The binder covers a largely helical surface of a restriction endonuclease from Enterobacteriaceae, where lysines and arginines lie among nonpolar side chains and stretches of loop. It is a 65-residue minibinder that meets this surface with two helices. All structures and binding effects described here come from computation, and none is an experimental observation.

Target sequence: MLERIKTLPGFPQKISYLRKIDPFVFEELLLHAFEDAGFKITRNAKYTGDGGIDGRFSIDGRKFLIQAKRYSSWVSTAHIQQLDALAKKDNSFAVFCHTGKTRKQTLEAYKAHKRVMIISGEALISLVEGDTRLASRLRTFAGQ

Starting binder: SKEEQLEAIDLLKDYYLDKAFQGMEEMLEQGGPENADEIRRFFFGLMDRIFDEFEAMADEVEKQQ

Backbone model:
Amino acid sequence: MLERIKTLPGFPQKISYLRKIDPFVFEELLLHAFEDAGFKITRNAKYTGDGGIDGRFSIDGRKFLIQAKRYSSWVSTAHIQQLDALAKKDNSFAVFCHTGKTRKQTLEAYKAHKRVMIISGEALISLVEGDTRLASRLRTFAGQ
Amino acid sequence: SKEEQLEAIDLLKDYYLDKAFQGMEEMLEQGGPENADEIRRFFFGLMDRIFDEFEAMADEVEKQQ
Repeated sequence: MLERIKTLPGFPQKISYLRKIDPFVFEELLLHAFEDAGFKITRNAKYTGDGGIDGRFSIDGRKFLIQAKRYSSWVSTAHIQQLDALAKKDNSFAVFCHTGKTRKQTLEAYKAHKRVMIISGEALISLVEGDTRLASRLRTFAGQ
Repeated sequence: SKEEQLEAIDLLKDYYLDKAFQGMEEMLEQGGPENADEIRRFFFGLMDRIFDEFEAMADEVEKQQ
């Protein structure tokens, strides 16, 4: 799968490919990408988890929830809102990784839910392909 | 075709929104916490404009017979 993504000619083909894969495969691909970036990930039991959290980790004593959602179309703003509420309740931050398309309400949800860091588009492809800037991005996000 | 034009517009919109997000992240890293609100306001304003411009293009394509 990862080698297939790397062989595609550009962003349009890569994001289209990710939009069509099995949702559970997408979730595991993202958790593996976090582990490859050097994070120790505690995986949630997907079949018994509430809120759809796929994993957890800490950086510099700050807790992060991970949720990876494979969309073929529009992002669910309800998913972003629910994740923000869960992070607030857990006194943590969250990373929301998704393949979805943006509407105006999606952009408003990004603005409104400040505990939720969004990884999508080119940043998502870079993460999957082994981008090493994830720790720097997380520290910047949590320090704001 | 109309479908191909709409798909191309949507892909370009996603691309430019993503570049705006990347620019915001880089500026937040460089600018420190005291400038964070100004940086976010600027880049979310840019993202709003990007969205509106590409939606206008899509609307124009939708009107074609």

Replacements are always in the binder, and each variant is compared with the working design, the best one up to that point.

## Variant 1

p.Phe51Val, in helix 2, is predicted to strengthen binding greatly. The phenylalanine lies against target Arg103 and Lys104, whereas valine touches only Lys104. Lost contact does not explain a gain, but a compact side chain may let the helix sit more comfortably. This becomes the working design.

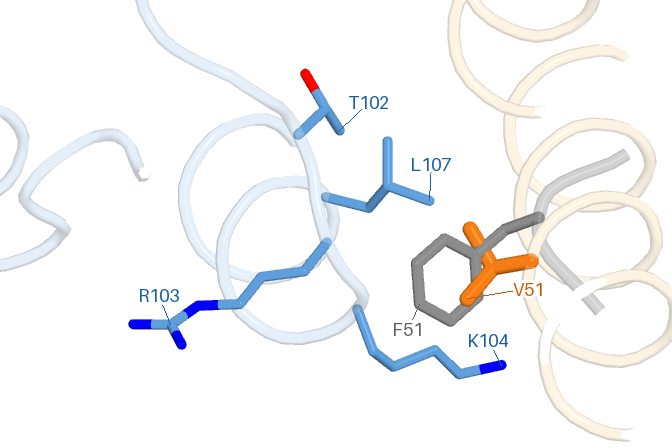
p.Phe51Val beside target Arg103, Lys104 and Leu107, with the old side chain gray, the new one orange and target residues blue. Dashes in these pictures mark polar contacts in a single prediction; some don't hold up in repeat predictions, and the text doesn't count them.

## Variant 2

With p.Leu28Lys and p.Phe44Tyr, predicted affinity is lower. Binder Lys28 still meets target Gln144, and binder Tyr44 keeps target Tyr110 and Lys111 but loses Leu107. Elsewhere, the salt bridge from binder Lys19 to target Glu122 disappears, and binder Arg40 approaches the like-charged target Lys114. Less favorable electrostatics may contribute. Neither replacement is kept.

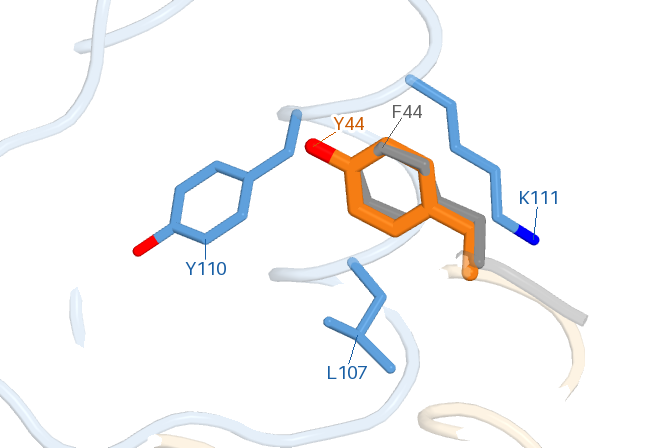
p.Phe44Tyr near target Leu107, Tyr110 and Lys111.

## Variant 3

Together, p.Glu29Gln and p.Arg40Pro are predicted to weaken binding sharply. Binder Glu29 forms a salt bridge with target Arg133 and a hydrogen bond with Ser136; neutral glutamine bonds to Thr140 instead. Binder Arg40 only grazes the target, but proline, lacking a backbone NH, may distort helix 2. Either change could be responsible, and both are dropped.

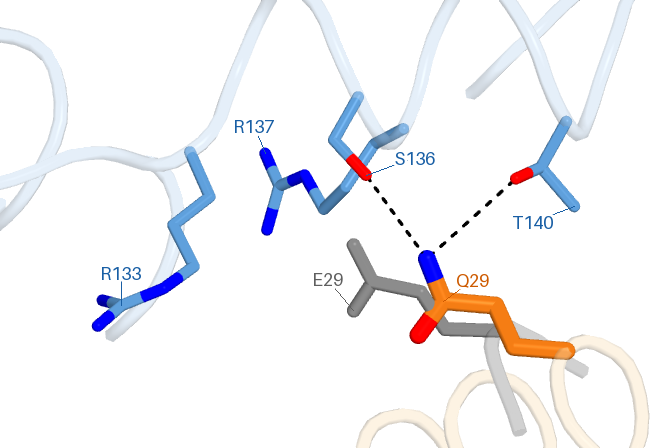
p.Glu29Gln with target Arg133, Ser136, Arg137 and Thr140.

## Variant 4

Predicted affinity is higher with p.Leu11Phe, in helix 1. Leucine has no consistent partner, while phenylalanine rests against target Pro12, and binder Glu29 gains contact with target Thr140. Covering the nonpolar proline ring plausibly helps. The replacement is carried forward.

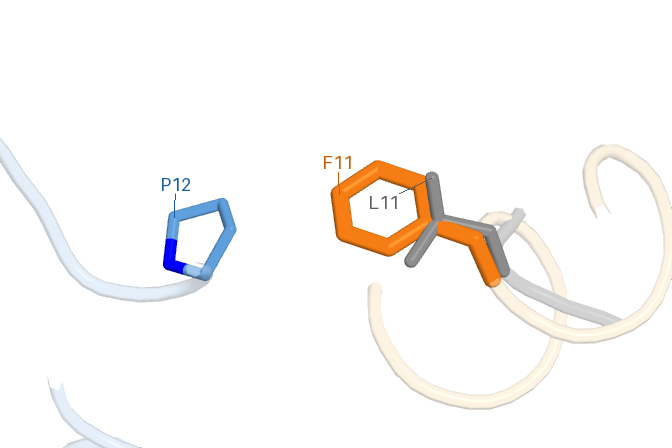
p.Leu11Phe next to target Pro12.

## Variant 5

The combination of p.Asp14Glu, p.Asp18Ser, p.Phe44Tyr and p.Asp48His is predicted to strengthen binding. In helix 1, Asp14 only skims the target, whereas the longer glutamate reaches target Phe11 and Lys101 and hydrogen-bonds to both the backbone and side chain of Thr102. Binder Ser18 keeps the hydrogen bond to the backbone of target Glu122 without placing a negative charge beside it.

In helix 2, His48 gives up a salt bridge to target Lys111, but touches Leu107 and exchanges a like-charge encounter with Glu108 for a hydrogen bond. Binder Tyr44 again loses target Leu107. Better reach and reduced repulsion are likely contributors, though no single replacement can be credited. All four enter the working design.

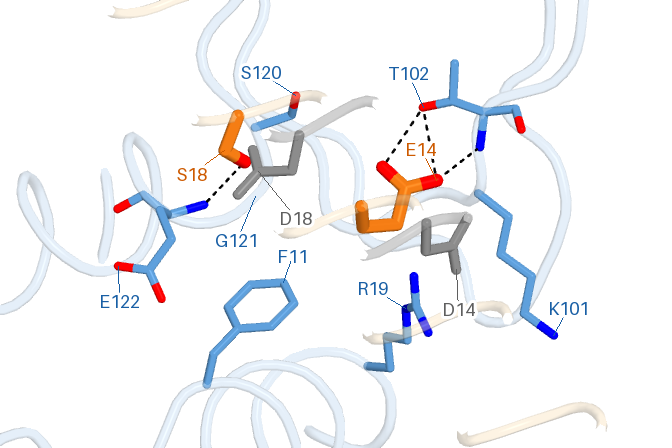
p.Asp14Glu and p.Asp18Ser among target Phe11, Lys101, Thr102, Gly121 and Glu122.

## Variant 6

Predicted affinity is much lower with p.Glu14Ser and p.Glu25Asn. Binder Ser14 still touches target Phe11 but loses Lys101 and the hydrogen bonding to Thr102. Binder Asn25, shorter and uncharged, loses the salt bridge to target Arg137. Both losses along helix 1 may matter, and the glutamates stay.

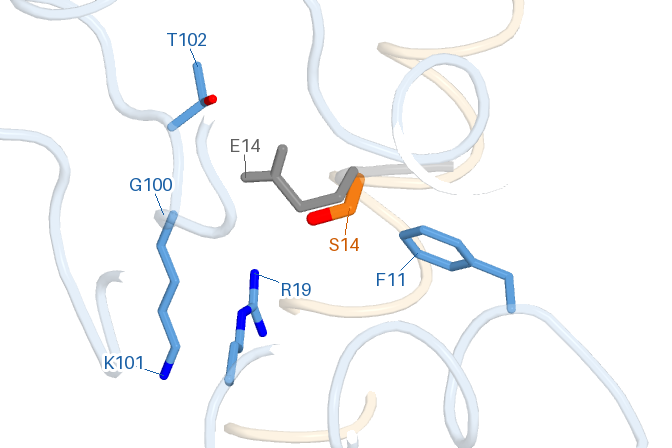
p.Glu14Ser facing target Phe11, Lys101 and Thr102.

## Variant 7

p.Tyr15Phe leaves predicted affinity essentially unchanged. Either ring lies against target Phe11 and Glu122, suggesting that the hydroxyl adds little. The working design keeps tyrosine.

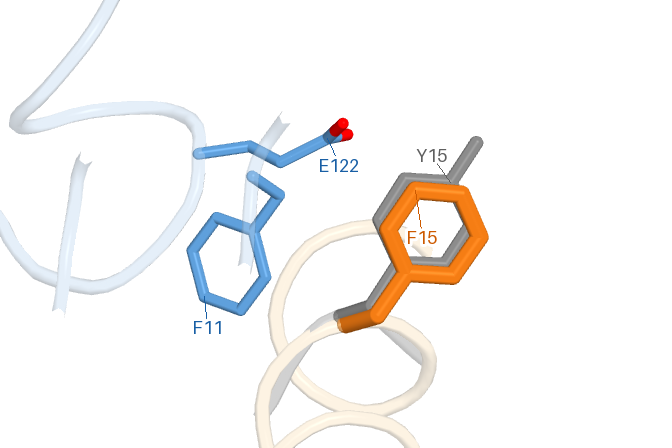
p.Tyr15Phe beside target Phe11 and Glu122.

## Variant 8

With p.Asp10Gln, p.Phe11Tyr, p.Arg40Ser and p.Met47Asp, binding is predicted to weaken greatly. The binder adopts a different pose. Its Gln10 bonds to the backbone of target Val75 in place of the salt bridge to Arg19, its Tyr11 leaves target Pro12 and Ile15, and its Ser40 loses the hydrogen bond to target Gln144. Binder Asp47 pairs with target Lys69 and His79, whereas methionine covers Leu107. A charge at that nonpolar contact may disfavor the original pose, although the effects cannot be separated. None is kept.

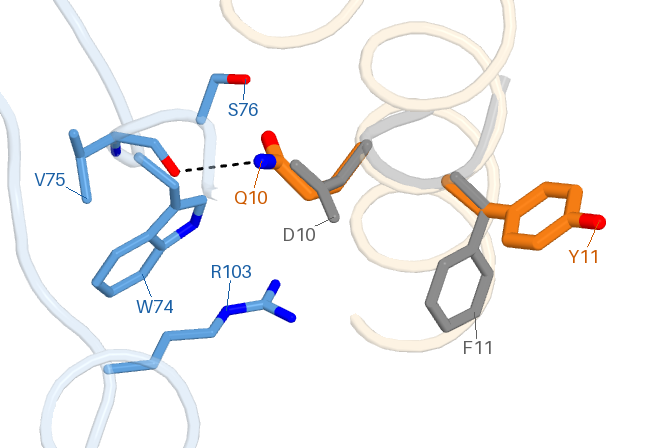
p.Asp10Gln and p.Phe11Tyr near target Trp74, Val75, Ser76 and Arg103, with the old binder superimposed on the new pose.

## Variant 9

Predicted affinity stays about the same with p.Phe11Ala. Alanine loses target Ile15 but still touches Pro12, and binder Ser18 gains target Gly121. A large ring thus seems unnecessary: what phenylalanine and alanine share, and the original leucine lacks, is contact with Pro12. Phenylalanine remains in the working design.

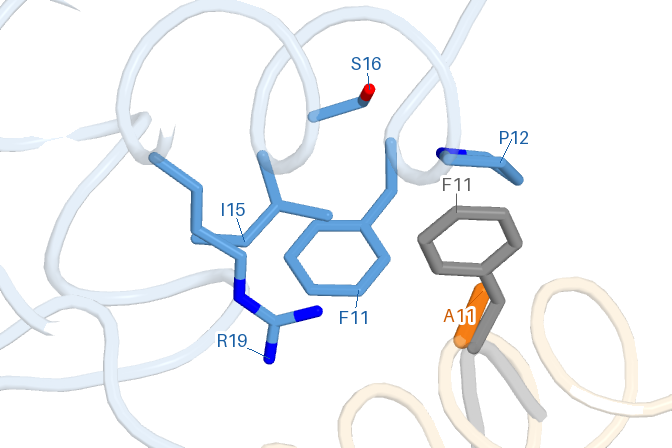
p.Phe11Ala with target Pro12, Ile15 and Ser16.

## Variant 10

The set p.Ser18Ala, p.Glu29Ile, p.Val51Leu and p.Glu55Lys gives much lower predicted affinity. The binder cannot be placed reliably, so only the former contacts offer clues. The changes remove the hydroxyl beside target Glu122 and the acid paired with Arg133, enlarge the side chain against Arg103 and Leu107, and put a positive charge near Arg103 and Lys104. Any of these could hurt, and the variant is discarded.

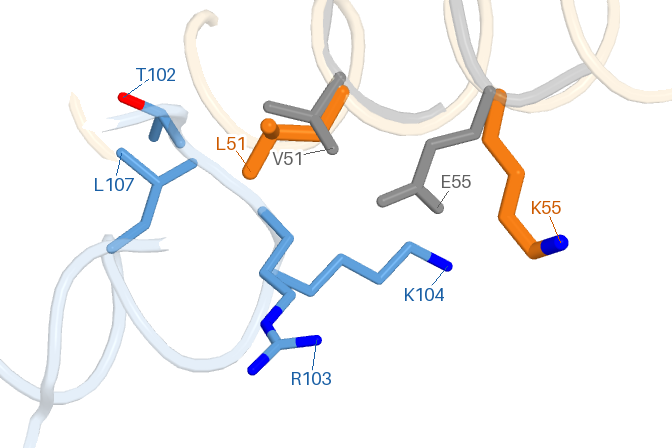
p.Val51Leu and p.Glu55Lys near target Arg103, Lys104 and Leu107, with the variant overlaid on the earlier pose.

## Variant 11

Binding is predicted to weaken markedly with p.Asp10Trp, p.Glu29His, p.Tyr44Ala and p.Histidine48Ala. No dependable binding geometry emerges. The acids paired with target Arg19 and Arg133 are gone, and the alanines remove the rings that meet target Tyr110 and Lys111, and Leu107 and Glu108, respectively. Both helices probably lose support, and the working design stands.

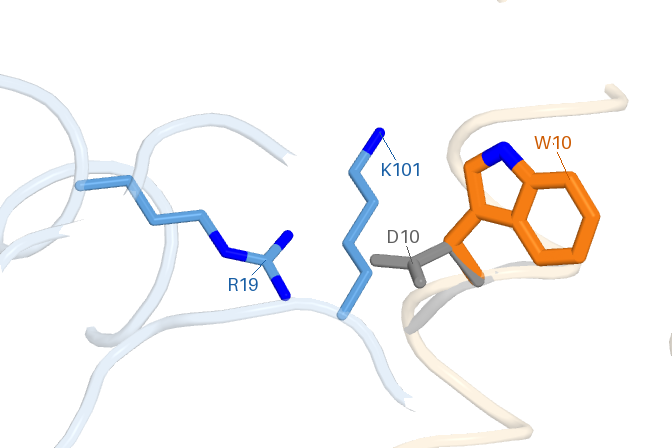
p.Asp10Trp near target Arg19 and Lys101, with the variant overlaid on the earlier pose.

## Variant 12

For p.Glu14Leu, p.Ser18Asn, p.Glu29His and p.Tyr44Ile, predicted affinity is far lower. The binder's placement is again uncertain. Leucine cannot reproduce glutamate's hydrogen bonding to target Thr102, asparagine needs more room beside Glu122, histidine cannot replace an acid at Arg133, and isoleucine offers no ring to Tyr110. These are only possible causes, and all four replacements are dropped.

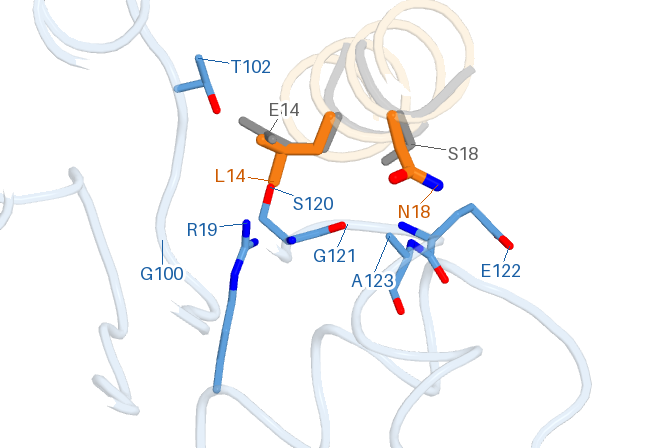
p.Glu14Leu and p.Ser18Asn near target Thr102, Gly121 and Glu122, with the variant overlaid on the earlier pose.

## Variant 13

p.Lys13Glu, p.Glu25Val, p.Leu28Pro and p.Glu29Trp, all in helix 1, are together predicted to weaken binding. Binder Glu13 loses lysine's hydrogen bond to the backbone of target Thr102. Binder Val25 touches target Arg137 and Phe141 but cannot form a salt bridge. Binder Pro28 leaves target Gln144 and may strain the helix, while binder Trp29 merely brushes Gln144, abandoning Arg133 and Ser136. The new nonpolar contact apparently fails to offset these losses, and nothing is carried forward.

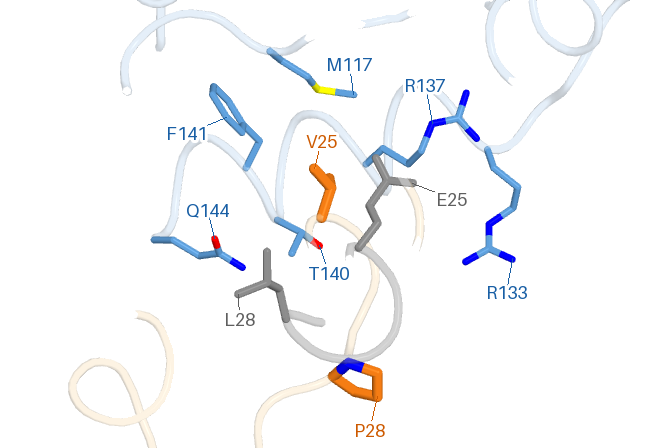
p.Glu25Val and p.Leu28Pro near target Arg137, Phe141 and Gln144.

## Variant 14

Predicted affinity is much lower with p.Phe21Leu, p.Leu28Asn, p.Arg40Thr and p.Glu55Asp. The modelled complex is too uncertain to show new contacts. In the working design, Phe21 meets target Tyr110, Leu28 and Arg40 engage target Gln144, and Glu55 is peripheral. Smaller side chains may fall short of these partners, but the cause is unresolved. The variant is set aside.

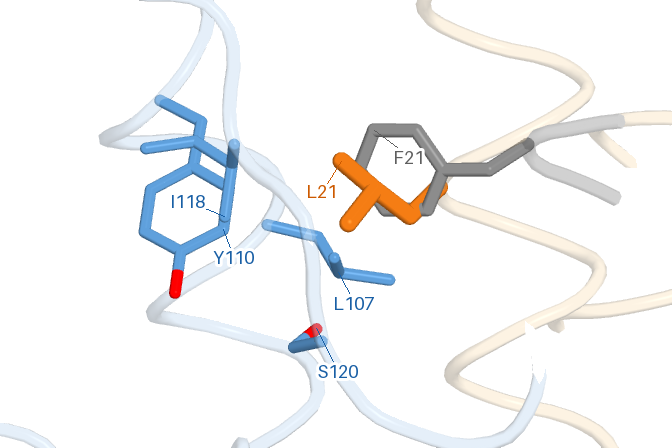
p.Phe21Leu with target Leu107, Tyr110, Ile118 and Ser120.

## Variant 15

p.Leu12Ala with p.Glu26Asp makes no appreciable difference to predicted affinity. Neither helix 1 position engages the target consistently, before or after, which probably explains the tolerance. The working design is unchanged.

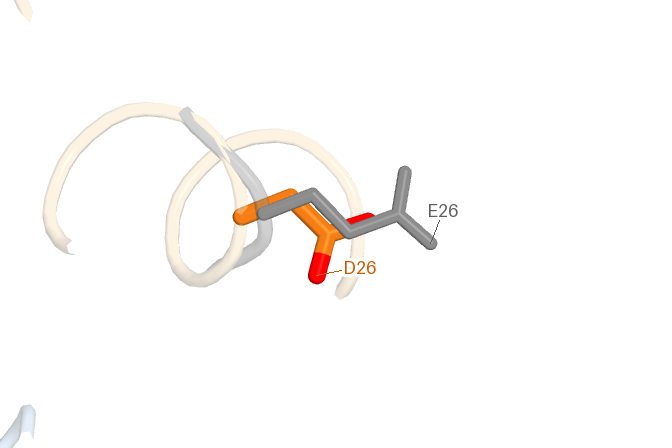
p.Glu26Asp, with no target residue near enough to draw.

## Variant 16

The pair p.Phe21Met and p.Gly31Tyr is predicted to strengthen binding. Binder Met21 keeps the contact with target Tyr110, and position 31 has no lasting target contact as either residue. Binder Ser18 gains target Gly121, and binder Arg40 now bonds to the backbone of target Lys111. Flexible methionine may fit better, or replacing glycine may steady helix 1; the contacts do not distinguish these explanations. Both replacements are carried forward.

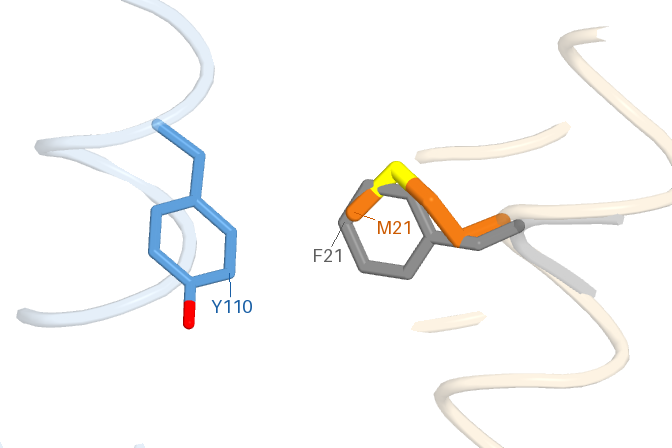
p.Phe21Met against target Tyr110.

## Variant 17

With p.Glu14Arg and p.Gly32Phe, predicted affinity is far lower. No trustworthy pose is found. Arginine replaces the acid that bonds to target Thr102 and would bring positive charge near target Lys101 and Arg19. Binder Gly32, which lightly touches target Gln144, lies in a loop that may need its flexibility. Either replacement could be at fault, and neither is kept.

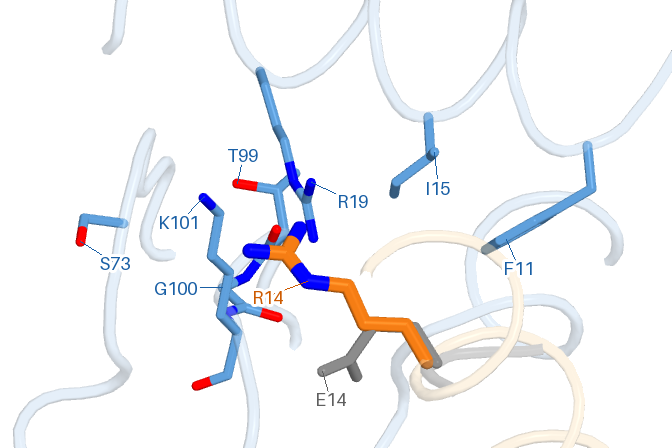
p.Glu14Arg near target Phe11, Arg19 and Lys101, with the variant overlaid on the earlier pose.

## What the predictions favor

Variant 16 is the best design overall, with a confidently modelled interface and much higher predicted affinity than the starting binder. It carries p.Leu11Phe, p.Asp14Glu, p.Asp18Ser, p.Phe21Met, p.Gly31Tyr, p.Phe44Tyr, p.Asp48His and p.Phe51Val.

Final binder: SKEEQLEAIDFLKEYYLSKAMQGMEEMLEQYGPENADEIRRFFYGLMHRIVDEFEAMADEVEKQQ

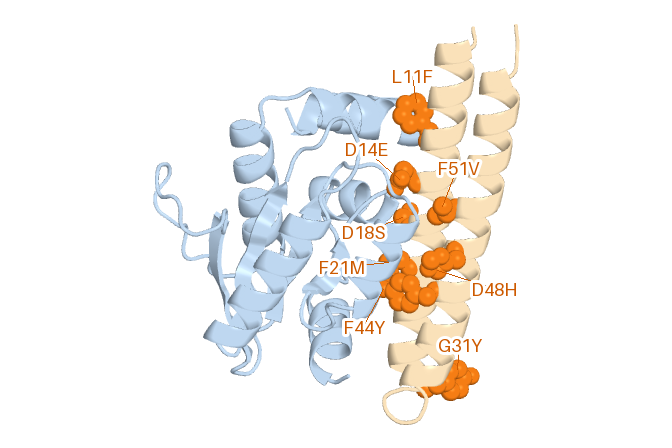
The final complex, with the target pale blue, the binder pale orange and side chains that differ from the start as orange spheres.

Along helix 1, the predictions favor acids facing the target's basic residues: Asp10 at target Arg19, Glu25 at Arg137 and Glu29 at Arg133. They also favor a long acid at binder position 14 to bond with target Thr102, supported by binder Lys13. Beside the target's own acids, neutral hydrogen-bonding residues appear preferable, with binder Ser18 at Glu122 and binder His48 at Glu108. These preferences rest on combined replacements.

Nonpolar contacts complete the modelled interface. Binder Met21 and Tyr44 cover target Tyr110, and binder Met47 covers target Leu107. Single replacements favor compact valine over phenylalanine at position 51 and a residue that touches target Pro12 at position 11, where alanine does about as well as phenylalanine. Position 15 accepts tyrosine or phenylalanine.

The predictions argue against removing the helix 1 salt bridges, replacing Glu14, placing proline within either helix, putting a charge at position 47, or adding positive charge opposite the target's lysines and arginines, although each of these is tried only alongside other changes.